# Fitting a minibinder to a bacterial SCP domain

A surface that mixes arginine and glutamate with alanine, glycine and proline poses an awkward chemical problem. Its charged groups are comfortable in water, its small nonpolar residues offer little to grip, and any polar group that gets buried needs a new partner. Such a surface is our site on the bacterial SCP orthologue domain-containing protein from the Terrabacteria group.

Target sequence: MARAKIPDEVGGPATRAAVAGGADRETTATAVRYLLQLLAERAPGNTVEVRVPPFGAVQCIPGPRHTRGTPPNVIETDAATWLSLASGGTTWEEGVASGRIHASGQRASLEGLVPLRY

Starting minibinder, 72 residues: QEEEEEERRFRRFFRRLRREFRRQRRENRNGRIIFDFEEGDGPGLFVFNGVDEDEFEQQLRRWFRDFILAAQ

This is the structural model for those sequences.
């Protein structure tokens, strides 16, 4: 069932718990999803697809849109790396250089958009 | 045979979401479309921006394989 977006009263605590470490799967899932929602709100658009399987994906960042077939700008990473990017524990450059982030396409960058305020 | 079953599962899934997509689009034609699934109904959050129904279906079909089938 599809629902309204994750409220701050739920997403904030989940994010703080997940960033602190040791959170269970459900809390981590909520944190990852909430942070993706925040990214899409901060930088609305459909130029870049950010994927954190299996938890979710968002389109974000203004610019040329891709509406058919394989998206031209894709960022994919895991939950731990996404949490670290969003919380400021890892910079965008560090994540890419370390191989923890797969970024494909000329515009596939979150530099200047992370960390997020949660 | 396997492809036919997957297609039927996708069409059932898509039918549930199409009504909500149309509802959200009526409220904000060019705005953000947000699906946040309950645990067990799907793998997570999907946010679309300014997509029409054909584009929504195409993107959802791709995500169905990557996120929904993989979450089983």
């Amino acid at each position: 069932m599809a629902r309204a977006k994750i409220p701050d009263e739920v997403g904030g605590p989940a994010t703080r718990a997940a960033v602190a470490g040791g959170a269970d799967r459900e809390t981590t899932a909520t944190a990852v999803r909430y942070l993706l929602q925040l990214l899409a709100e901060r930088a609305p658009g459909n130029t870049v697809e950010v994927r954190v399987p299996p938890f979710g994906a968002v389109q974000c960042i203004p610019g040329p849109r891709h509406t058919r077939g394989t998206p031209p700008n894709v960022i994919e990473t895991d939950a731990a790396t996404w949490l670290s990017l969003a919380s400021g524990g890892t910079t965008w450059e560090e994540g890419v250089a370390s191989g923890r982030i797969h970024a494909s396409g000329q515009r596939a960058s979150l530099e200047g958009l992370v960390p997020l305020r949660y | 045979q396997e492809e036919e079953e997957e297609e039927r599962r996708f069409r059932r899934f898509f039918r549930r979401l199409r009504r909500e997509f149309r509802r959200q689009r009526r409220e904000n034609r060019n705005g953000r479309i947000i699906f946040d699934f309950e645990e067990g109904d799907g793998p997570g959050l999907f946010v679309f921006n300014g997509v029409d129904e054909d584009e929504f279906e195409q993107q959802l079909r791709r995500w169905f394989r990557d996120f929904i089938l993989a979450a089983q």

All structures and binding effects described here are computed, not measured. Each mutant is built from the best design so far, called the reference, and compared with it. Substitutions are always in the binder and are dropped unless the mutant becomes the new reference.

## The binder's strands and helices

Problem: What does Leu45Phe, in strand 2, do to predicted binding?

Solution: It is reduced. A branched side chain gives way to a larger aromatic ring, but neither design can be placed reliably on the target, so contacts offer no explanation.

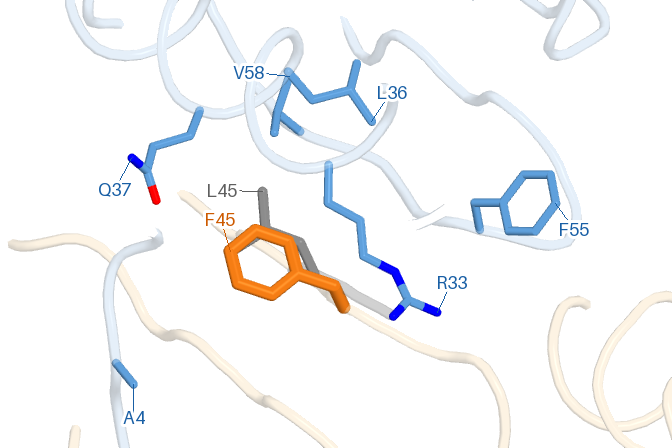
Leu45Phe with target Arg33, Leu36, Gln37 and Phe55, showing the old side chain in gray, the new in orange and target residues in blue. Throughout, dashed lines are the polar contacts of just the one model drawn; only those that persist from model to model count as bonds in the text.

Problem: How does Phe67Gln fare in helix 2?

Solution: It scores below the reference. Trading a ring for a polar amide may remove useful nonpolar surface, though the binding geometry is uncertain for both designs.

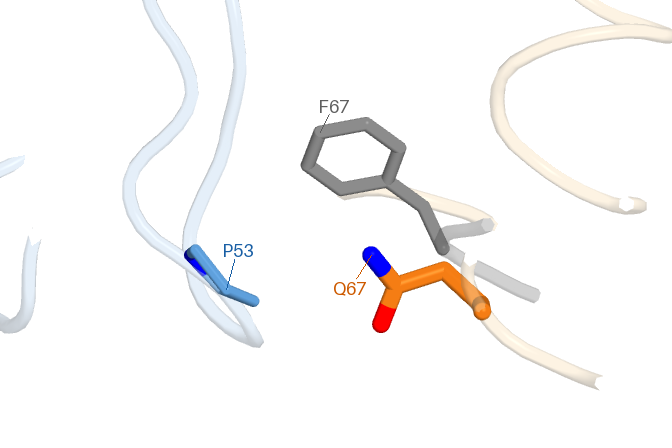
Phe67Gln with target Pro53, the old binder laid onto the new pose.

Problem: What follows from Glu55Pro, earlier in that helix?

Solution: Predicted binding is weaker. Proline removes a negative charge and restricts the backbone, but without a trustworthy pose neither change can be blamed.

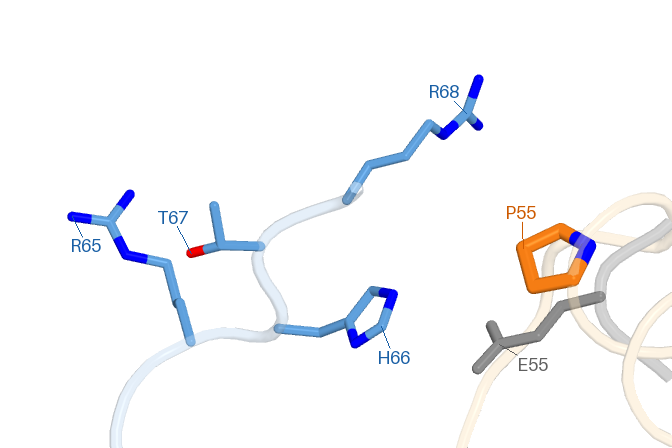
Glu55Pro with target Arg65, His66, Thr67 and Arg68.

Problem: What happens when Glu20Asp in helix 1 joins Asp36Lys in strand 1?

Solution: The predicted effect is negative. One substitution shortens an acid and the other reverses a charge. The docking remains unresolved, and their effects cannot be separated.

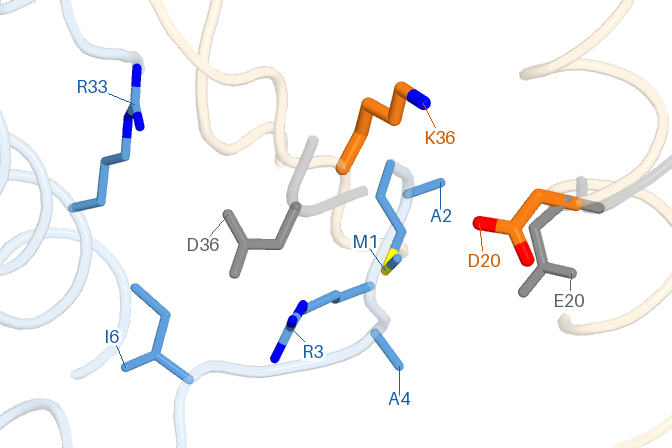
Glu20Asp and Asp36Lys with target Met1, Ala2, Arg3 and Arg33.

## Helix 2 and strand 2

Problem: Does Phe67Leu, which keeps this helix 2 position nonpolar, change predicted affinity?

Solution: It is expected to reduce affinity. There is still no dependable pose, but with both leucine and glutamine falling short, phenylalanine's size or shape may matter.

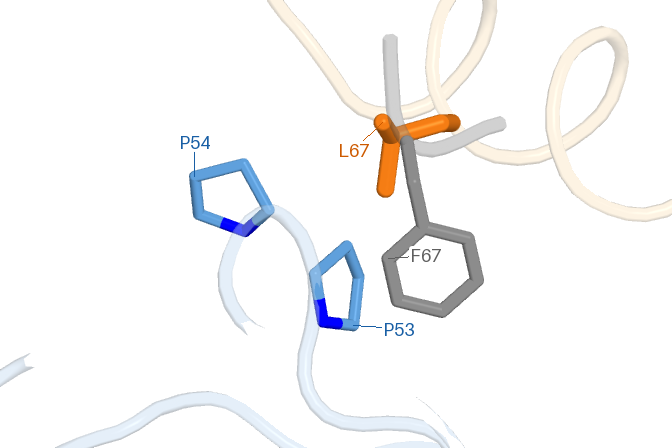
Phe67Leu with target Pro53 and Pro54, the old binder laid onto the new pose.

Problem: What does Gln59Thr do in the same helix?

Solution: Predicted binding is greatly improved, and this mutant becomes the reference. The binder now has a credible placement, with Thr59 just brushing target Glu49 and Gln59. Such light contact hardly explains so large a gain. Perhaps the shorter side chain lets the helix settle against the target.

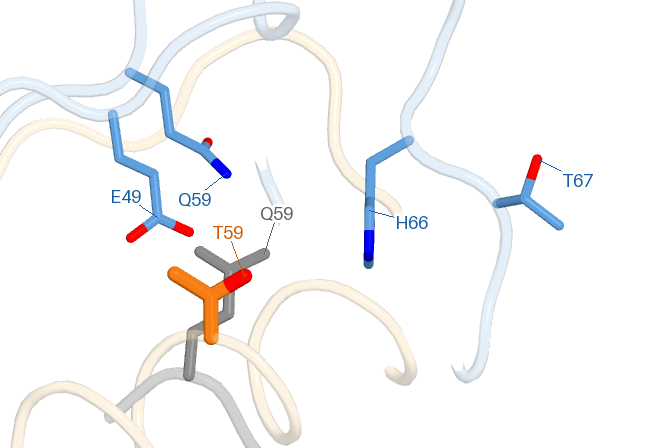
Binder Gln59Thr with target Glu49, Gln59, His66 and Thr67.

Problem: How do Gly44Glu in strand 2 and Asp52Gln in the following loop fare together?

Solution: The mutant scores far below the reference. Gly44 grazes target Arg33 and Phe55, and glutamate adds only a faint touch on target Pro54. Position 52 has no steady partner in either design.

Binder Ile34 and Asp36 gain packing on target Lys5 and Arg3, respectively, but Asp36 loses its salt bridge to target Arg33. Binder Leu45 and Phe46 also part from target Gln37 and Gly56. The strands seem to shift unfavorably, and either substitution could be responsible.

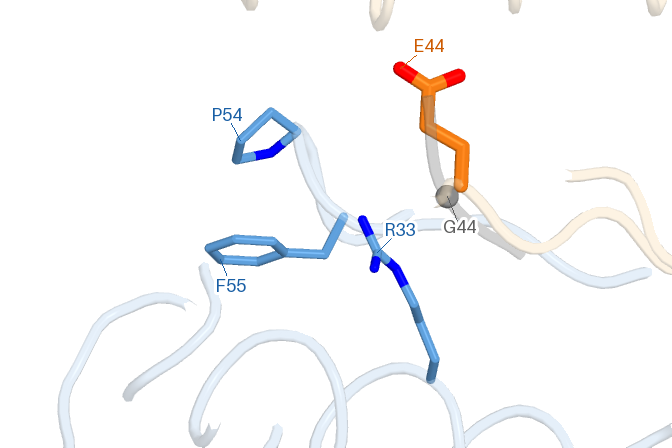
Gly44Glu with target Arg33, Pro54 and Phe55.

Problem: What comes of adding a charge to helix 2 with Gln58Glu?

Solution: Predicted binding is essentially unchanged, so the reference stays. Gln58 scarcely reaches target Arg68, whereas glutamate rests against it, forms a salt bridge with it and hydrogen-bonds to the backbone of target Gly69. Binder Arg32 and Asp36 gain contacts too. The cost of taking charged groups out of water may cancel these additions.

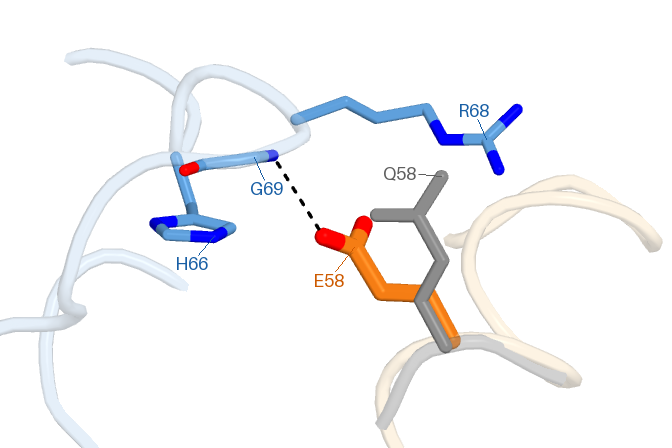
Gln58Glu with target His66, Arg68 and Gly69.

Problem: How does the extra hydroxyl of Phe67Tyr affect the design?

Solution: Predicted binding is reduced. Phe67 lies against target Arg51, Pro53, Pro54, Gly56 and Ala57, and of these tyrosine keeps only Arg51 and Pro53. Binder Leu45, Phe46 and Asn49 also lose contacts, although Arg32 gains a salt bridge to target Glu41. Together with the glutamine and leucine mutants, this suggests that the patch prefers a plain aromatic ring.

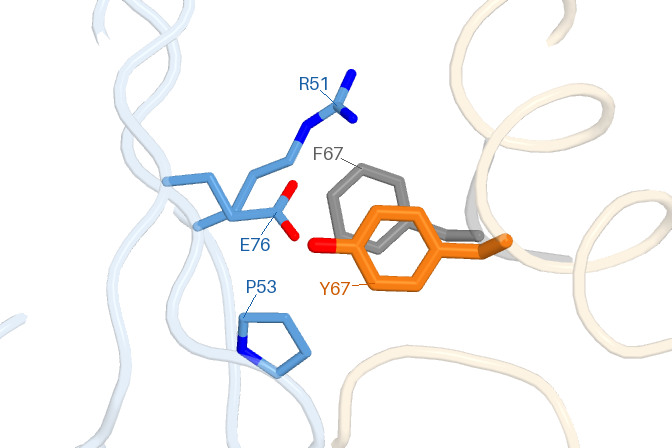
Phe67Tyr with target Arg51, Pro53 and Glu76, the old binder laid onto the new pose.

## Around the middle of helix 2

Problem: What is the effect of Glu39Asn in strand 1 combined with Arg62Glu in helix 2?

Solution: Predicted binding is much weaker, and the binder no longer docks convincingly. In the reference, Glu39 has no lasting contact, while Arg62 forms a salt bridge with target Glu49 despite lying near the positive target Arg51. Reversing that charge plausibly turns the bridge into a repulsion, but the paired mutant cannot isolate the cause.

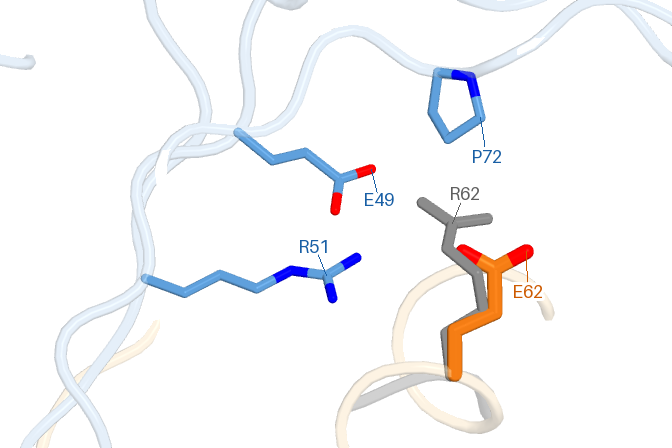
Arg62Glu with target Glu49, Arg51 and Pro72.

Problem: How does Trp63Arg, one residue along, compare?

Solution: It scores far below the reference. Trp63 hydrogen-bonds to target Glu49 and covers both that residue and target Ala57, Val58 and Gln59. Arginine could in principle pair with the acid, yet no reliable pose emerges, suggesting that the broad indole ring matters.

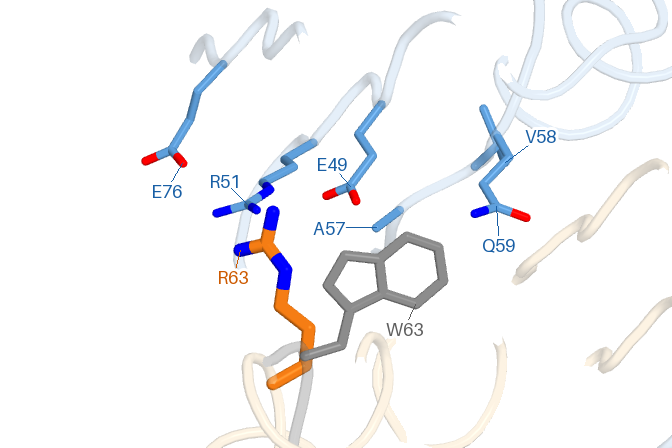
Trp63Arg with target Glu49, Ala57, Val58 and Gln59, the mutant laid onto the earlier design's pose.

Problem: What about an amide at the same position, Trp63Asn?

Solution: This is expected to reduce affinity sharply. Asn63 hydrogen-bonds to target Glu49 and Arg51, but tryptophan's packing is gone. Binder Phe67 picks up target Val52, while Phe46 loses target Gly56. Hydrogen bonds apparently cannot replace the surface that the ring buries.

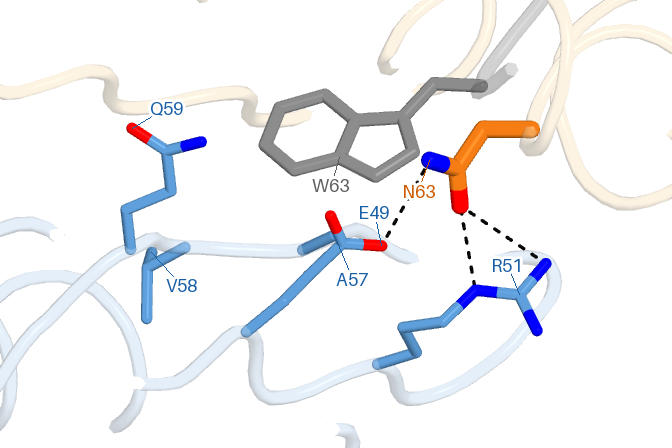
Trp63Asn with target Glu49, Arg51, Ala57, Val58 and Gln59.

## The strands and helix 1

Problem: What does Val47Tyr do in strand 2?

Solution: The predicted effect is negative. Both residues sit against target Ala40 and Val58 and make backbone hydrogen bonds with target Ala57 and Gln59, pairing strand with strand. However, binder Leu45 and Phe46 lose their packing on target Gln37 and Gly56. The larger ring may displace its neighbours, at a cost that a new salt bridge from binder Asp36 to target Arg3 does not repay.

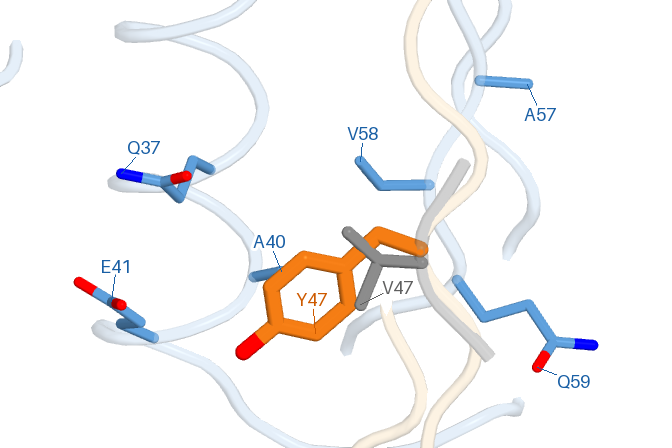
Val47Tyr with target Gln37, Ala40, Ala57, Val58 and Gln59.

Problem: How does the charge reversal Glu20Arg fare in helix 1?

Solution: Predicted binding is weaker. Glu20 has no regular target partner, whereas arginine leans on target Ala2 and hydrogen-bonds to its backbone. Binder Asp36 and Asp41 also gain hydrogen bonds to the target's N-terminal segment, but Phe46 leaves target Gly56. Holding a possibly mobile tail may be worth less than packing on the strand.

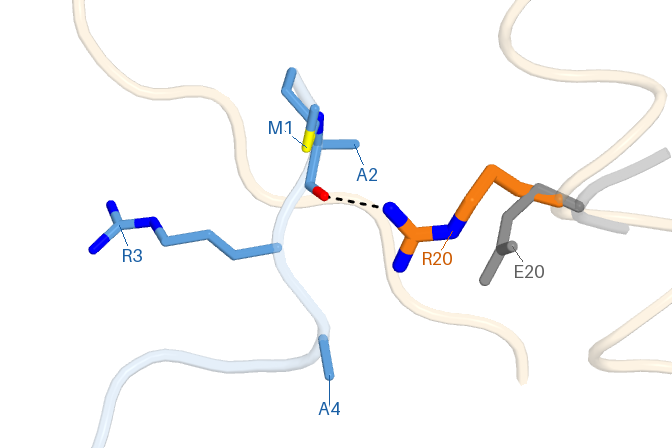
Glu20Arg with target Met1, Ala2, Arg3 and Ala4.

Problem: What follows from Asp36Pro in strand 1?

Solution: The mutant scores below the reference. A salt bridge to target Arg33 is exchanged for packing against target Arg3. Binder Phe46 loses target Gly56 and Ala57, although Asn49 gains a hydrogen bond. Both the missing charge and proline's poor fit in strands could contribute.

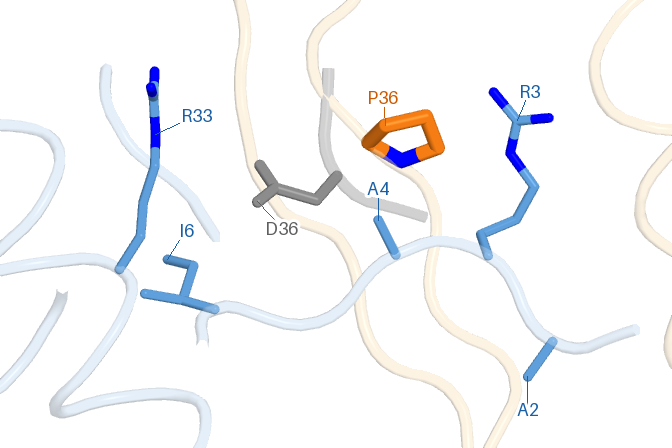
Asp36Pro with target Arg3, Ile6 and Arg33.

Problem: What do Glu39Tyr in strand 1 and Asn49Gln in strand 2 do together?

Solution: They are expected to reduce affinity. Position 39 still makes no steady contact. Asn49 nestles against target Gly45 and hydrogen-bonds to its backbone, while its own backbone bonds to target Asn46 and Gln59. Glutamine keeps only the link to target Asn46, and binder Phe46 again loses target Gly56. The longer amide may overshoot, though it is not tested alone.

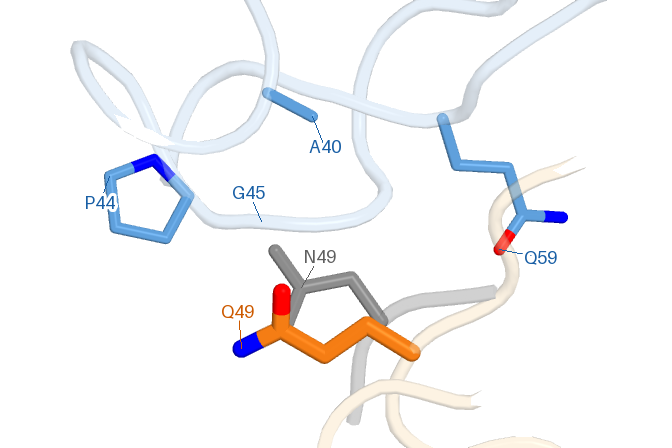
Asn49Gln with target Ala40, Pro44, Gly45 and Gln59.

## From strand 1 to helix 2

Problem: How does Glu38Arg in strand 1 affect predicted binding?

Solution: It is reduced. Either side chain only skims target Arg33, so the contacts do not explain the result. Repulsion between the arginines is one possibility.

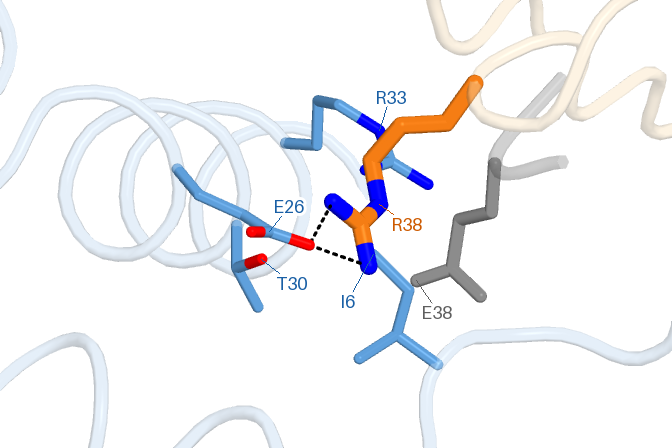
Glu38Arg with target Ile6, Glu26, Thr30 and Arg33.

Problem: What does Gly42Arg do at the start of strand 2?

Solution: Predicted binding is stronger, and Arg42 joins Thr59 in the reference. Glycine has no steady contact here, and arginine only grazes target Pro54. That is little to account for a gain, so replacing a flexible glycine may instead help by steadying the strand.

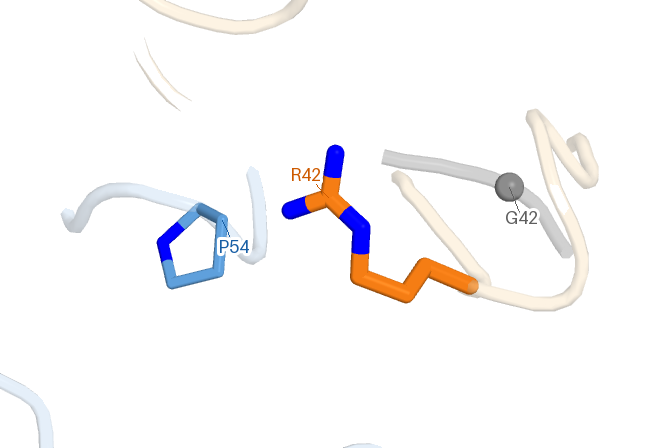
Gly42Arg with target Pro54, the old binder laid onto the new pose.

Problem: How does Gly44Tyr in strand 2 fare alongside Gln58Glu in helix 2?

Solution: The pair is expected to enhance affinity greatly, and both substitutions are kept. Where Gly44 merely brushes target Arg33 and Phe55, tyrosine packs against target Pro54, a common pairing of aromatic ring and proline. Glu58 again turns a light touch on target Arg68 into packing and a salt bridge, and hydrogen-bonds to the backbone of target Gly69. Binder Leu45 now reaches target Ile6, and binder Val51 and Glu55 engage target Thr67.

Because Gln58Glu alone is neutral in an earlier reference, Tyr44 may be the main contributor. It is never tested alone, however, and the substitutions could cooperate.

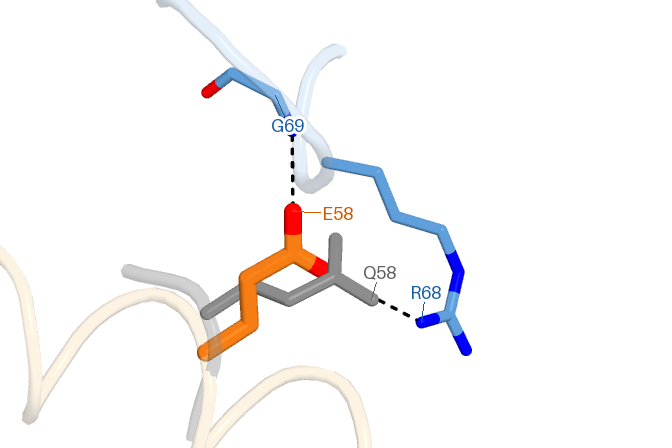
Gln58Glu with target Arg68 and Gly69.

## The whole interface

The best design carries Gly42Arg, Gly44Tyr, Gln58Glu and Gln59Thr. It scores far above the starting design, and its interface is modelled with confidence.

Final sequence: QEEEEEERRFRRFFRRLRREFRRQRRENRNGRIIFDFEEGDRPYLFVFNGVDEDEFEETLRRWFRDFILAAQ

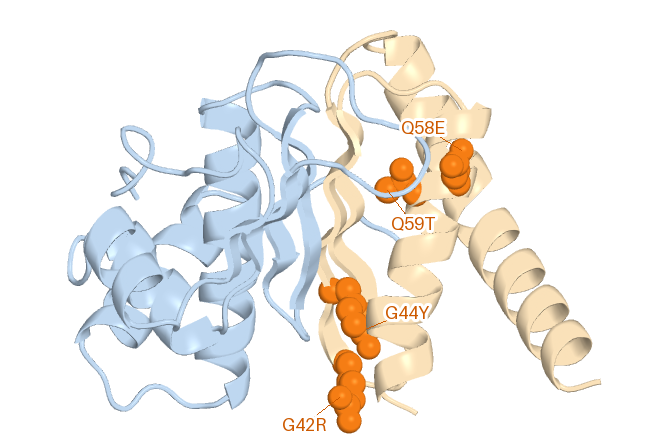
The final complex, with the target pale blue, the binder pale orange and side chains that differ from the start as orange spheres.

The predictions favor a binder strand that pairs with the target's backbone from Phe55 to Gln59. Binder Leu45 and Val47 make those hydrogen bonds and supply aliphatic packing, and each scores above the aromatic replacement tried. On either side, the best design has an aromatic Tyr44 against target Pro54 and a short amide, Asn49, at target Gly45.

On helix 2, the predictions favor tryptophan at 63 and phenylalanine at 67, whose rings cover the target's strand and nearby loop. They also favor a compact threonine at 59, and arginine over glycine at 42 in the strand, although neither makes much contact.

Complementary charges complete the modelled interface. Binder Asp36 meets target Arg3 and Arg33, binder Asp52, Glu55 and Glu58 gather around target Arg68, and binder Arg62 and Asp66 pair with target Glu49 and Arg51, respectively. The predictions argue against proline at 36 or 55, against trading the helix 2 rings for polar groups and, less certainly, against reversing the charges at 36 or 62. They also discourage new peripheral contacts that come at the expense of packing along strand 2.